How does a small protein grip a surface that offers both an exposed strand edge and a stretch of greasy helix? The strand edge needs backbone hydrogen bonds in register, while the helix needs nonpolar side chains of matching shape, and one fold must supply both. That is the problem posed by this site on RelE, a bacterial addiction module toxin. All structures and binding effects here are computed rather than measured, so they may be mistaken.

Target sequence: MLTIAEVPEYIRRAEKLLTEAERREILDYLAANPKAGDIMEGTGGVRKLRWGRQSRGKSGGVRIIYYFHSDLMPLYLLTMFAKNERANLSRAERNELAGLVDMLVAAWLDR

Starting minibinder, 88 residues: QKLNSNIDYYFYPYFIFFDKNGKIIYSLVGEDYKVSKDMTKEEAKELLKKIAKEEKDPKKIIIEENDAINKKGEPFTVIALFIFKKYR

Co-folded model of the target and the binder:
């Protein structure tokens, strides 16, 4: 059983891009499959999950950006973007995520 | 310890990170709130209390202050707000 945290940027984008039902589907899926997303290079282990939206058909997918370490800390939902909005995060954005993840791990695990 | 791993919750975290000198390193409070570079820890707690008051129908609200050490061995403090929500 996993605890899931939604950070403010994730919430803002989820409210814009997804129905409430789709948000719950993502939570249920990630609780059962926390390693499903592919690790993004240069992020310290942040994952990208490709997700299809029911309301948009196959071309309307989103990308869920999240961090999962273990059941010792929450799974962090960090941001998302629509497939047609952008292809990937920039190197600067990936470096920022790596720094954030380092601090989250320290605050939760290295006390 | 800080999280009850036996509770099937999800939550919204808000974080403000301070270096050893009491200066803000990073904040994760969303676009609707502004964090000044010179904000003190006490002012950060008041901002987080304001954010908490604006949340509708929380199951539980926790504000914590914790010290930790980053990968480089540098101490930092995180002031965190956790807003717990009903999962279903």
């Amino acid at each position: 059983m996993l605890t899931i945290a939604e950070v403010p940027e994730y919430i803002r984008r989820a409210e814009k891009l997804l129905t409430e039902a789709e948000r719950r589907e993502i939570l249920d899926y990630l609780a059962a499959n926390p390693k499903a997303g592919d690790i993004m290079e240069g992020t310290g282990g942040v994952r990208k999950l490709r997700w299809g939206r029911q309301s948009r058909g196959k071309s309307g997918g989103v990308r869920i950006i999240y961090y999962f370490h273990s059941d010792l800390m929450p799974l962090y939902l960090l941001t998302m973007f629509a497939k047609n909005e952008r292809a990937n995060l920039s190197r600067a954005e990936r470096n920022e995520l790596a720094g954030l993840v380092d601090m989250l791990v320290a605050a939760w695990l290295d006390r | 310890q800080k999280l009850n791993s036996n509770i099937d919750y999800y939550f919204y975290p808000y974080f403000i990170f301070f270096d050893k000198n009491g200066k803000i390193i990073y904040s994760l409070v969303g676009e609707d709130y502004k964090v000044s570079k010179d904000m003190t820890k006490e002012e950060a707690k008041e901002l987080l209390k304001k954010i908490a008051k604006e949340e509708k129908d929380p199951k539980k609200i926790i504000i914590e202050e914790n010290d930790a050490i980053n990968k480089k061995g540098e101490p930092f403090t995180v002031i965190a707000l956790f807003i717990f929500k009903k999962y279903r």

## Tyr87Asn

Can a smaller polar side chain replace the binder's loop tyrosine, as in Tyr87Asn?

Result: Predicted affinity is essentially unchanged from the start, which remains the current lead. Tyr87 rests against target Leu27 and hydrogen-bonds to Asp28, whereas asparagine only grazes target Arg24. The tyrosine's contacts appear dispensable in this background.

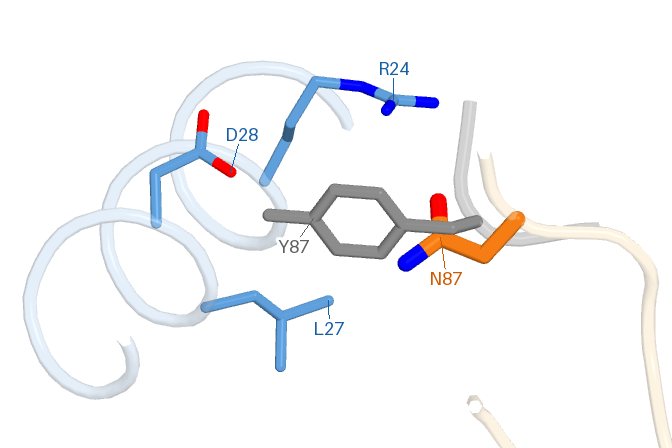
Tyr87Asn near target Arg24, Leu27 and Asp28, with the old side chain gray, the new one orange and target residues blue. The close-ups each come from a single predicted structure, whose polar contacts are dashed; a bond that most other predictions lack is treated as absent in the text.

## Phe76Trp

Does Phe76Trp, in the binder's fourth strand, profit from a larger ring?

Result: The mutant underperforms in silico. Phenylalanine covers Met103 and Ala106 on the target helix, but tryptophan keeps only Met103. A new salt bridge from binder Lys71 to target Asp102 apparently cannot offset the poorer fit.

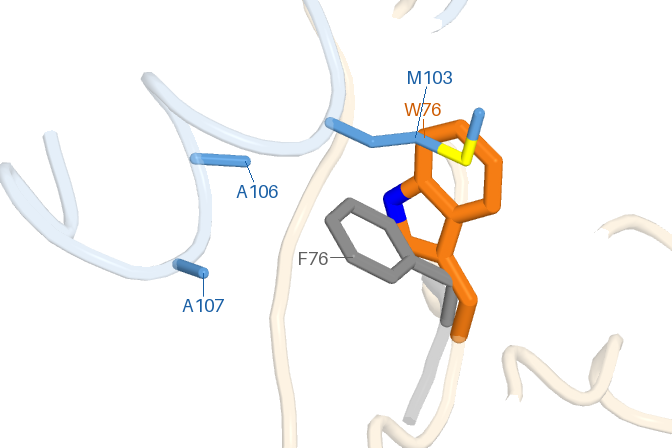
Phe76Trp beside target Met103, Ala106 and Ala107.

## Tyr87Ala

What if Tyr87Ala cuts the loop side chain back to a methyl group?

Result: The complex is predicted to be about as stable as before. Alanine gives up both target Leu27 and Asp28, again suggesting that the starting design depends little on this tyrosine.

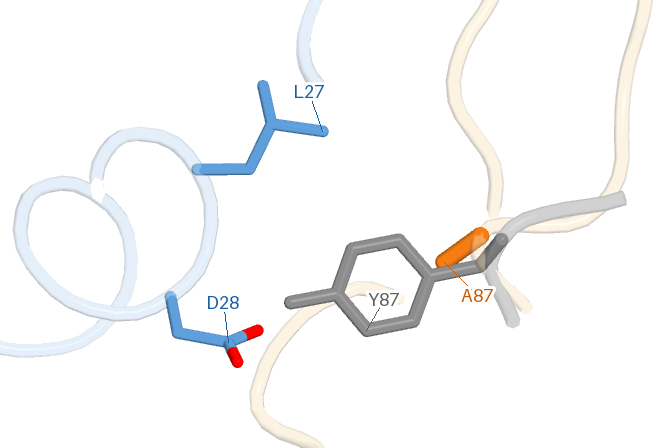
Tyr87Ala with target Leu27 and Asp28.

## Gly30Glu

Is there anything to gain from giving a binder loop glycine a side chain through Gly30Glu?

Result: No appreciable change in affinity is expected, and the swap is left behind. Glutamate leans on target Pro8, which glycine only brushes, and binder Phe76 picks up target Ala107. However, binder Glu31 stops packing against target Arg12, so the changes may cancel.

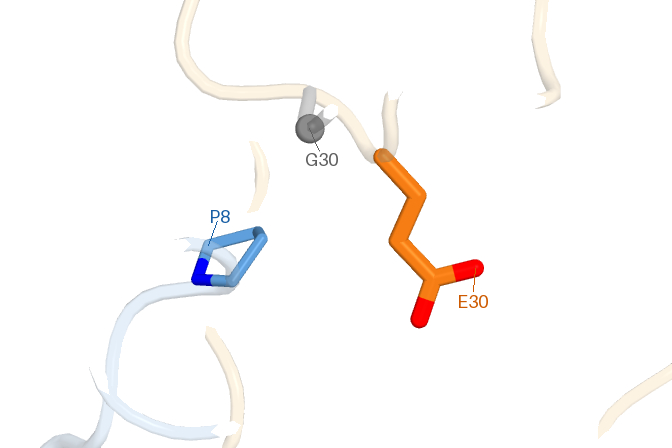
Gly30Glu next to target Pro8.

## Leu28Lys

How does the binder's second strand respond to a charge, introduced by Leu28Lys?

Result: This swap is predicted to destabilize the complex severely. Leucine lies against target Val7 and Pro8. The mutant yields no reliable bound arrangement, so the cost of burying a charge among nonpolar groups is only a plausible explanation.

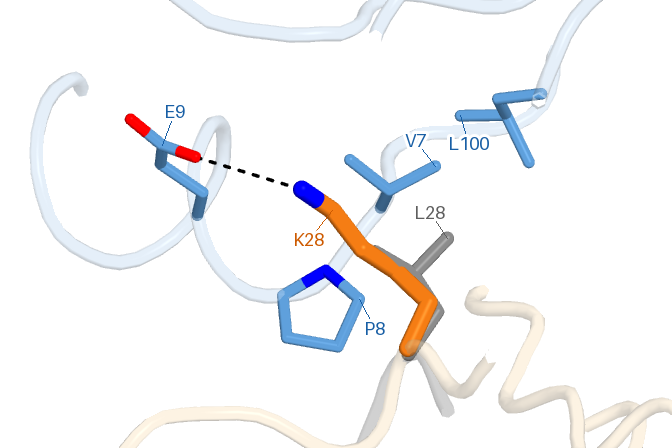
Leu28Lys with target Val7, Pro8, Glu9 and Leu100.

## Phe82Val

Does the binder's fourth strand need the ring that Phe82Val removes?

Result: The mutant roughly ties with the current lead in silico, and phenylalanine stays. Valine loses the contact with target Trp108, while binder Phe76 gains target Ala107, perhaps compensating.

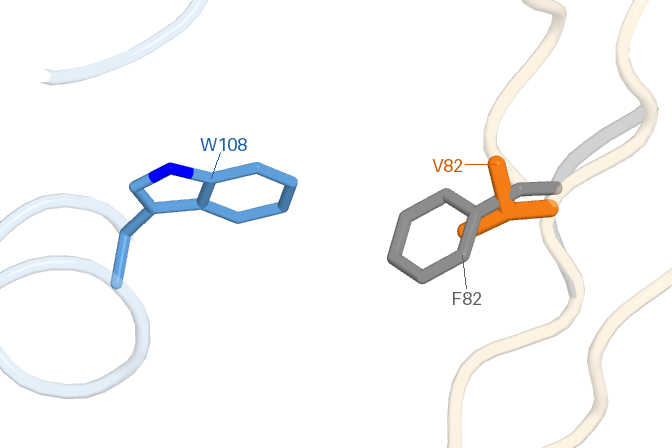
Phe82Val opposite target Trp108.

## Lys59Glu

Can Lys59Glu, a charge reversal in the binder's third strand, matter from outside the interface?

Result: It is expected to enhance affinity greatly, and this mutant becomes the current lead. Neither side chain holds a contact with the target. Elsewhere, binder Ala68 and Phe76 gain target Ala107, and binder Tyr87 hydrogen-bonds to the backbone of target Arg24. Altered overall charge or a subtle shift in the fold might be responsible, but the contacts do not establish the cause.

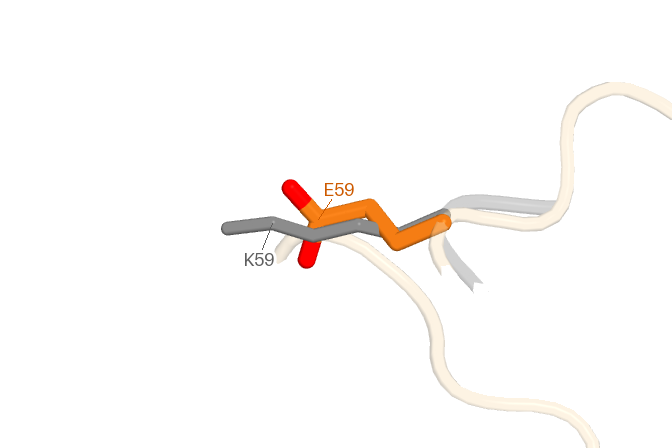
Lys59Glu, with no target residue close enough to draw.

## Phe76Asp

Would the target helix accept a small acid in place of a ring, as in Phe76Asp?

Result: The mutant is predicted to bind far more weakly. Phe76 now spans target Met103, Ala106 and Ala107, and aspartate holds none of them. Binder Phe17 and Leu28 also lose target Leu100. Together with the tryptophan mutant, this suggests that the patch selects for both nonpolar character and shape.

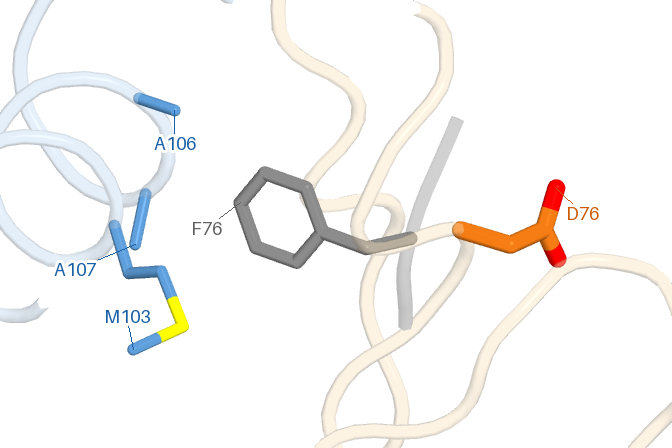
Phe76Asp facing target Met103, Ala106 and Ala107.

## Ile7Leu

Does moving one methyl branch matter when Ile7Leu alters the binder's N-terminal loop?

Result: A large destabilization of the complex is predicted. Isoleucine nestles among target Ile4, Leu27 and Ala31, while leucine finds no lasting contact. Backbone hydrogen bonds from binder Asp8 to target Leu2 and from binder Tyr9 to target Ile4 also vanish, so isoleucine probably anchors the strand pairing.

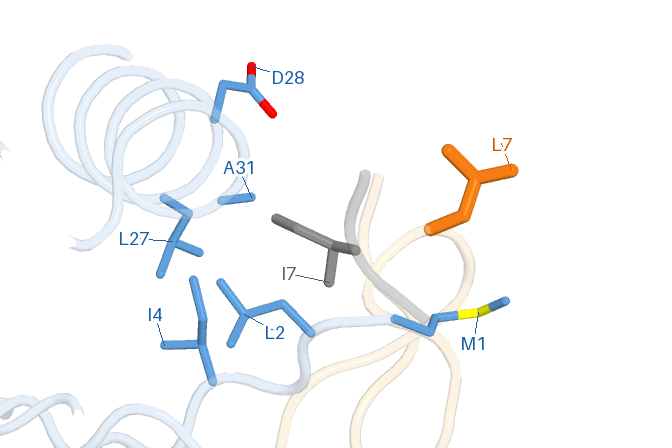
Ile7Leu with target residues including Ile4, Leu27 and Ala31.

## Ile7Ala

Would a smaller side chain, through Ile7Ala, suit that same spot?

Result: This mutant also underperforms badly in silico. Alanine leaves the isoleucine's nonpolar partners behind, and binder Asn6 loses its backbone bond to target Leu2. With leucine faring poorly too, both bulk and branching seem to count.

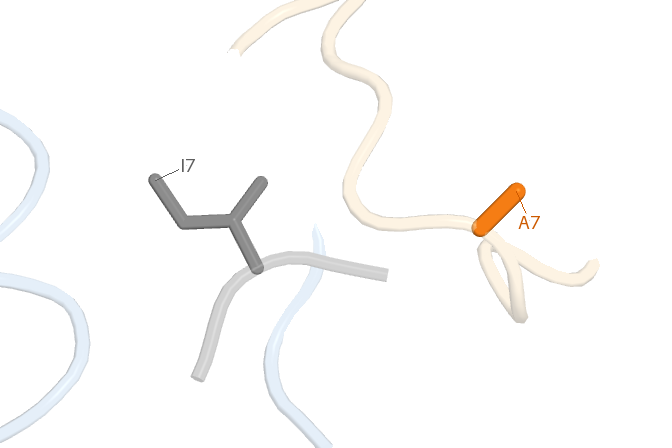
Ile7Ala, with the old binder laid onto the new pose and no target residue close enough to draw.

## Asp8Tyr

What happens when Asp8Tyr puts an aromatic ring next door in the binder loop?

Result: The swap is expected to reduce affinity. Aspartate touches target Met1 and pairs with the Leu2 backbone. Tyrosine instead reaches target Ile4, Leu27 and Ala31 and hydrogen-bonds to Asp28. Binder Ile7 loses target Ile4, suggesting that the ring competes for a site already well filled.

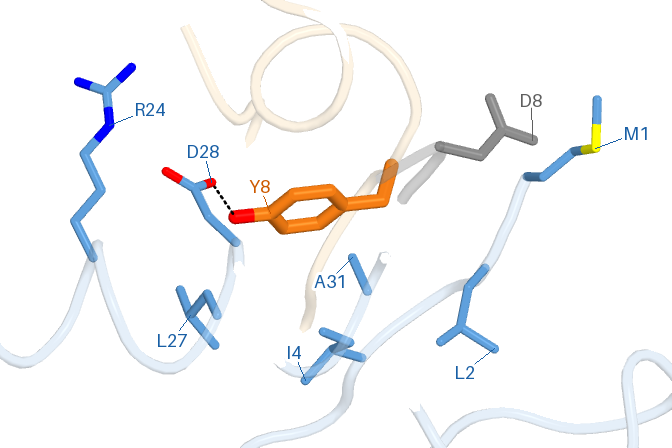
Asp8Tyr among target residues including Met1, Ile4, Leu27 and Asp28.

## Leu28Phe

Can the second strand take a larger nonpolar residue through Leu28Phe?

Result: Much weaker binding is predicted. In the current lead, leucine contacts target Leu100, and phenylalanine keeps this while adding Val7. Yet binder Asn6, Pro13 and Ala68 lose target Ala31, Glu6 and Ala107, respectively. The extra bulk may wedge the surfaces apart.

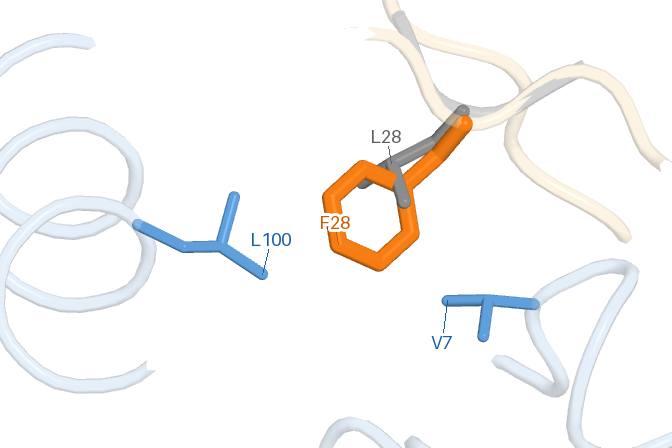
Leu28Phe beside target Val7 and Leu100.

## Phe82Val with Glu59

How does Phe82Val fare now that the binder carries Glu59?

Result: This time it is expected to reduce affinity sharply. Valine again loses target Trp108, but now binder Tyr9, Tyr10 and Pro13 also shed packing along the target strand. The earlier possible compensation, binder Phe76 reaching target Ala107, is already present in the current lead. A swap's effect can depend on its background.

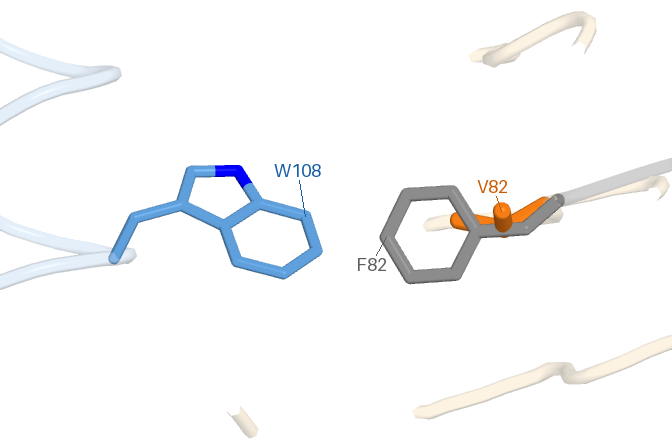
Phe82Val in the Glu59 binder, with target Trp108.

## Tyr87Phe

What is the loop tyrosine's hydroxyl worth, once Tyr87Phe removes it?

Result: The mutant underperforms the current lead in silico. The ring still lies against target Leu27 and Asp28, but the hydrogen bonds to Asp28 and the Arg24 backbone disappear. Binder Ala68 and Phe76 also lose target Ala107. The earlier, neutral swaps here predate the Arg24 bond, which may explain the difference.

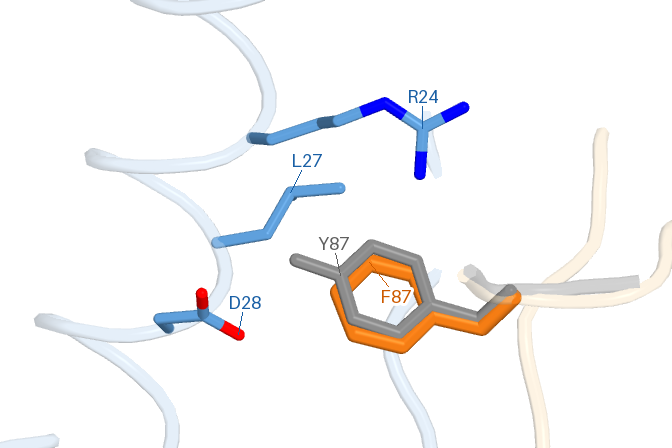
Tyr87Phe with target Arg24, Leu27 and Asp28.

## Asn66Lys

What does a longer, positive side chain do in the binder's third strand, as in Asn66Lys?

Result: The swap is predicted to stabilize the complex and joins the current lead. Asparagine has no persistent target partner, whereas lysine reaches target Ala107 and Trp108. Binder Phe15, Glu64 and Val78 also gain contacts with Trp108. Lysine's long hydrocarbon stem probably helps span the gap to the helix.

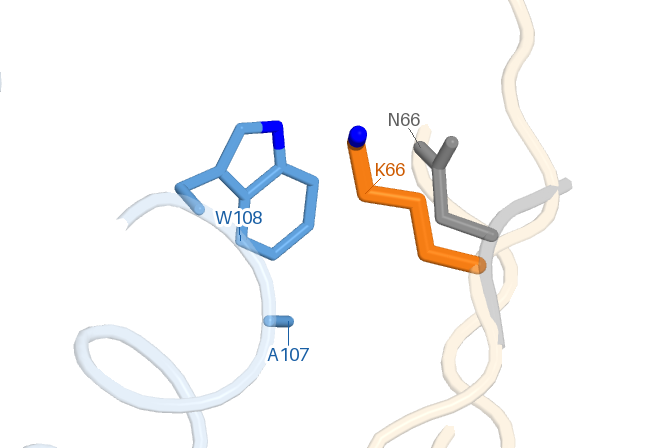
Asn66Lys near target Ala107 and Trp108.

## Tyr9Lys

Can lysine stand in for an aromatic residue on the binder's first strand, through Tyr9Lys?

Result: The mutant is predicted to bind more tightly and takes over as the current lead. Both residues lie against target Thr3 and pair with the Ile4 backbone, a bond that needs no ring. The only added contact is between binder Asn6 and target Ala32, so the contacts leave the gain largely unexplained.

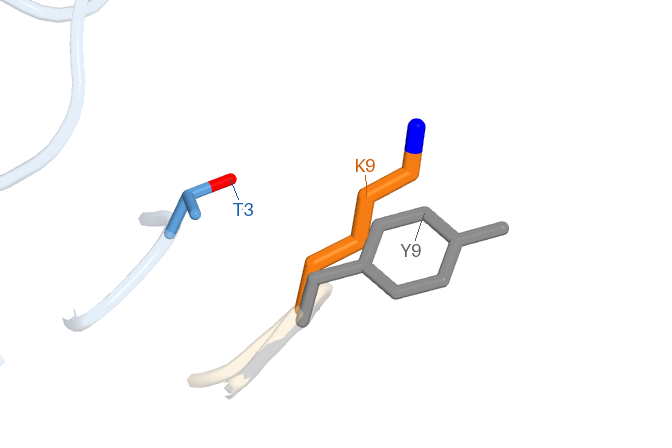
Tyr9Lys alongside target Thr3.

## Ala68Phe

Does Ala68Phe let the third strand cover more of the target helix?

Result: Reduced affinity is expected. Alanine fits against target Ala106 and Ala107, but phenylalanine keeps only Ala107, and binder Lys66 loses that residue. Binder Lys71 trades a backbone hydrogen bond with target Asp102 for a salt bridge. The surfaces likely approach too closely here for a ring.

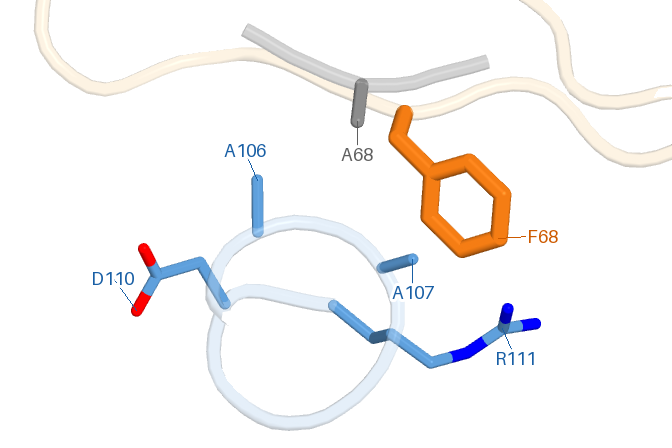
Ala68Phe with target Ala106, Ala107, Asp110 and Arg111.

## Phe15Met

Will a flexible nonpolar chain serve in the first strand, as in Phe15Met?

Result: Predicted binding stays about level, so the current lead keeps phenylalanine. Methionine retains target Leu104 but loses Tyr76. Like-charge approaches of binder Glu31 to target Glu9 and binder Arg88 to target Arg24 also disappear, possibly balancing the lost packing.

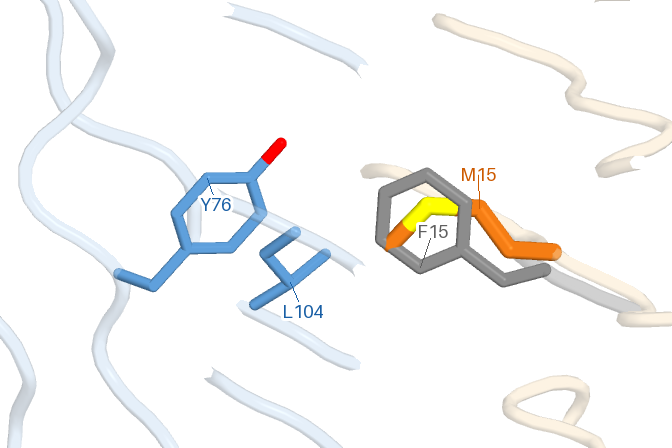
Phe15Met beside target Tyr76 and Leu104.

## What the target wants

The best design overall is Lys59Glu + Asn66Lys + Tyr9Lys. It is predicted to bind far more tightly than the start, with a confidently modelled interface.

Final sequence: QKLNSNIDKYFYPYFIFFDKNGKIIYSLVGEDYKVSKDMTKEEAKELLKKIAKEEKDPEKIIIEEKDAINKKGEPFTVIALFIFKKYR

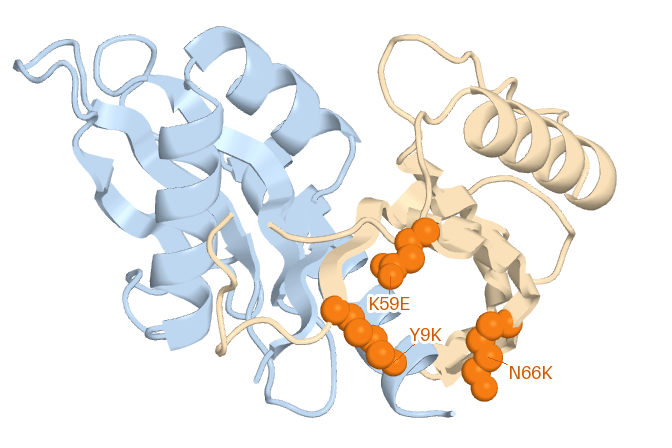
The final complex, with the target pale blue, the binder pale orange and the side chains from Lys59Glu + Asn66Lys + Tyr9Lys as orange spheres.

At the strand edge, the predictions favor backbone pairing from binder Asn6, Asp8, Lys9 and Phe11 to target Leu2, Ile4 and Glu6. Isoleucine at binder position 7 appears to secure that pairing, and lysine is preferred to tyrosine at 9.

Along the target helix from Leu100 to Trp108, they favor closely fitted nonpolar binder residues: leucine at 28, alanine at 68, phenylalanine at 76 and 82, and phenylalanine or methionine at 15. Around this core they prefer a long lysine at 66, glutamate at 59 and, once Glu59 is present, a hydrogen-bonding tyrosine at 87.

They disfavor charge or extra bulk at binder positions 28 and 76, rings at 8 and 68, and reshaping or shrinking Ile7. A new local contact is seldom favored when it unsettles the fit elsewhere.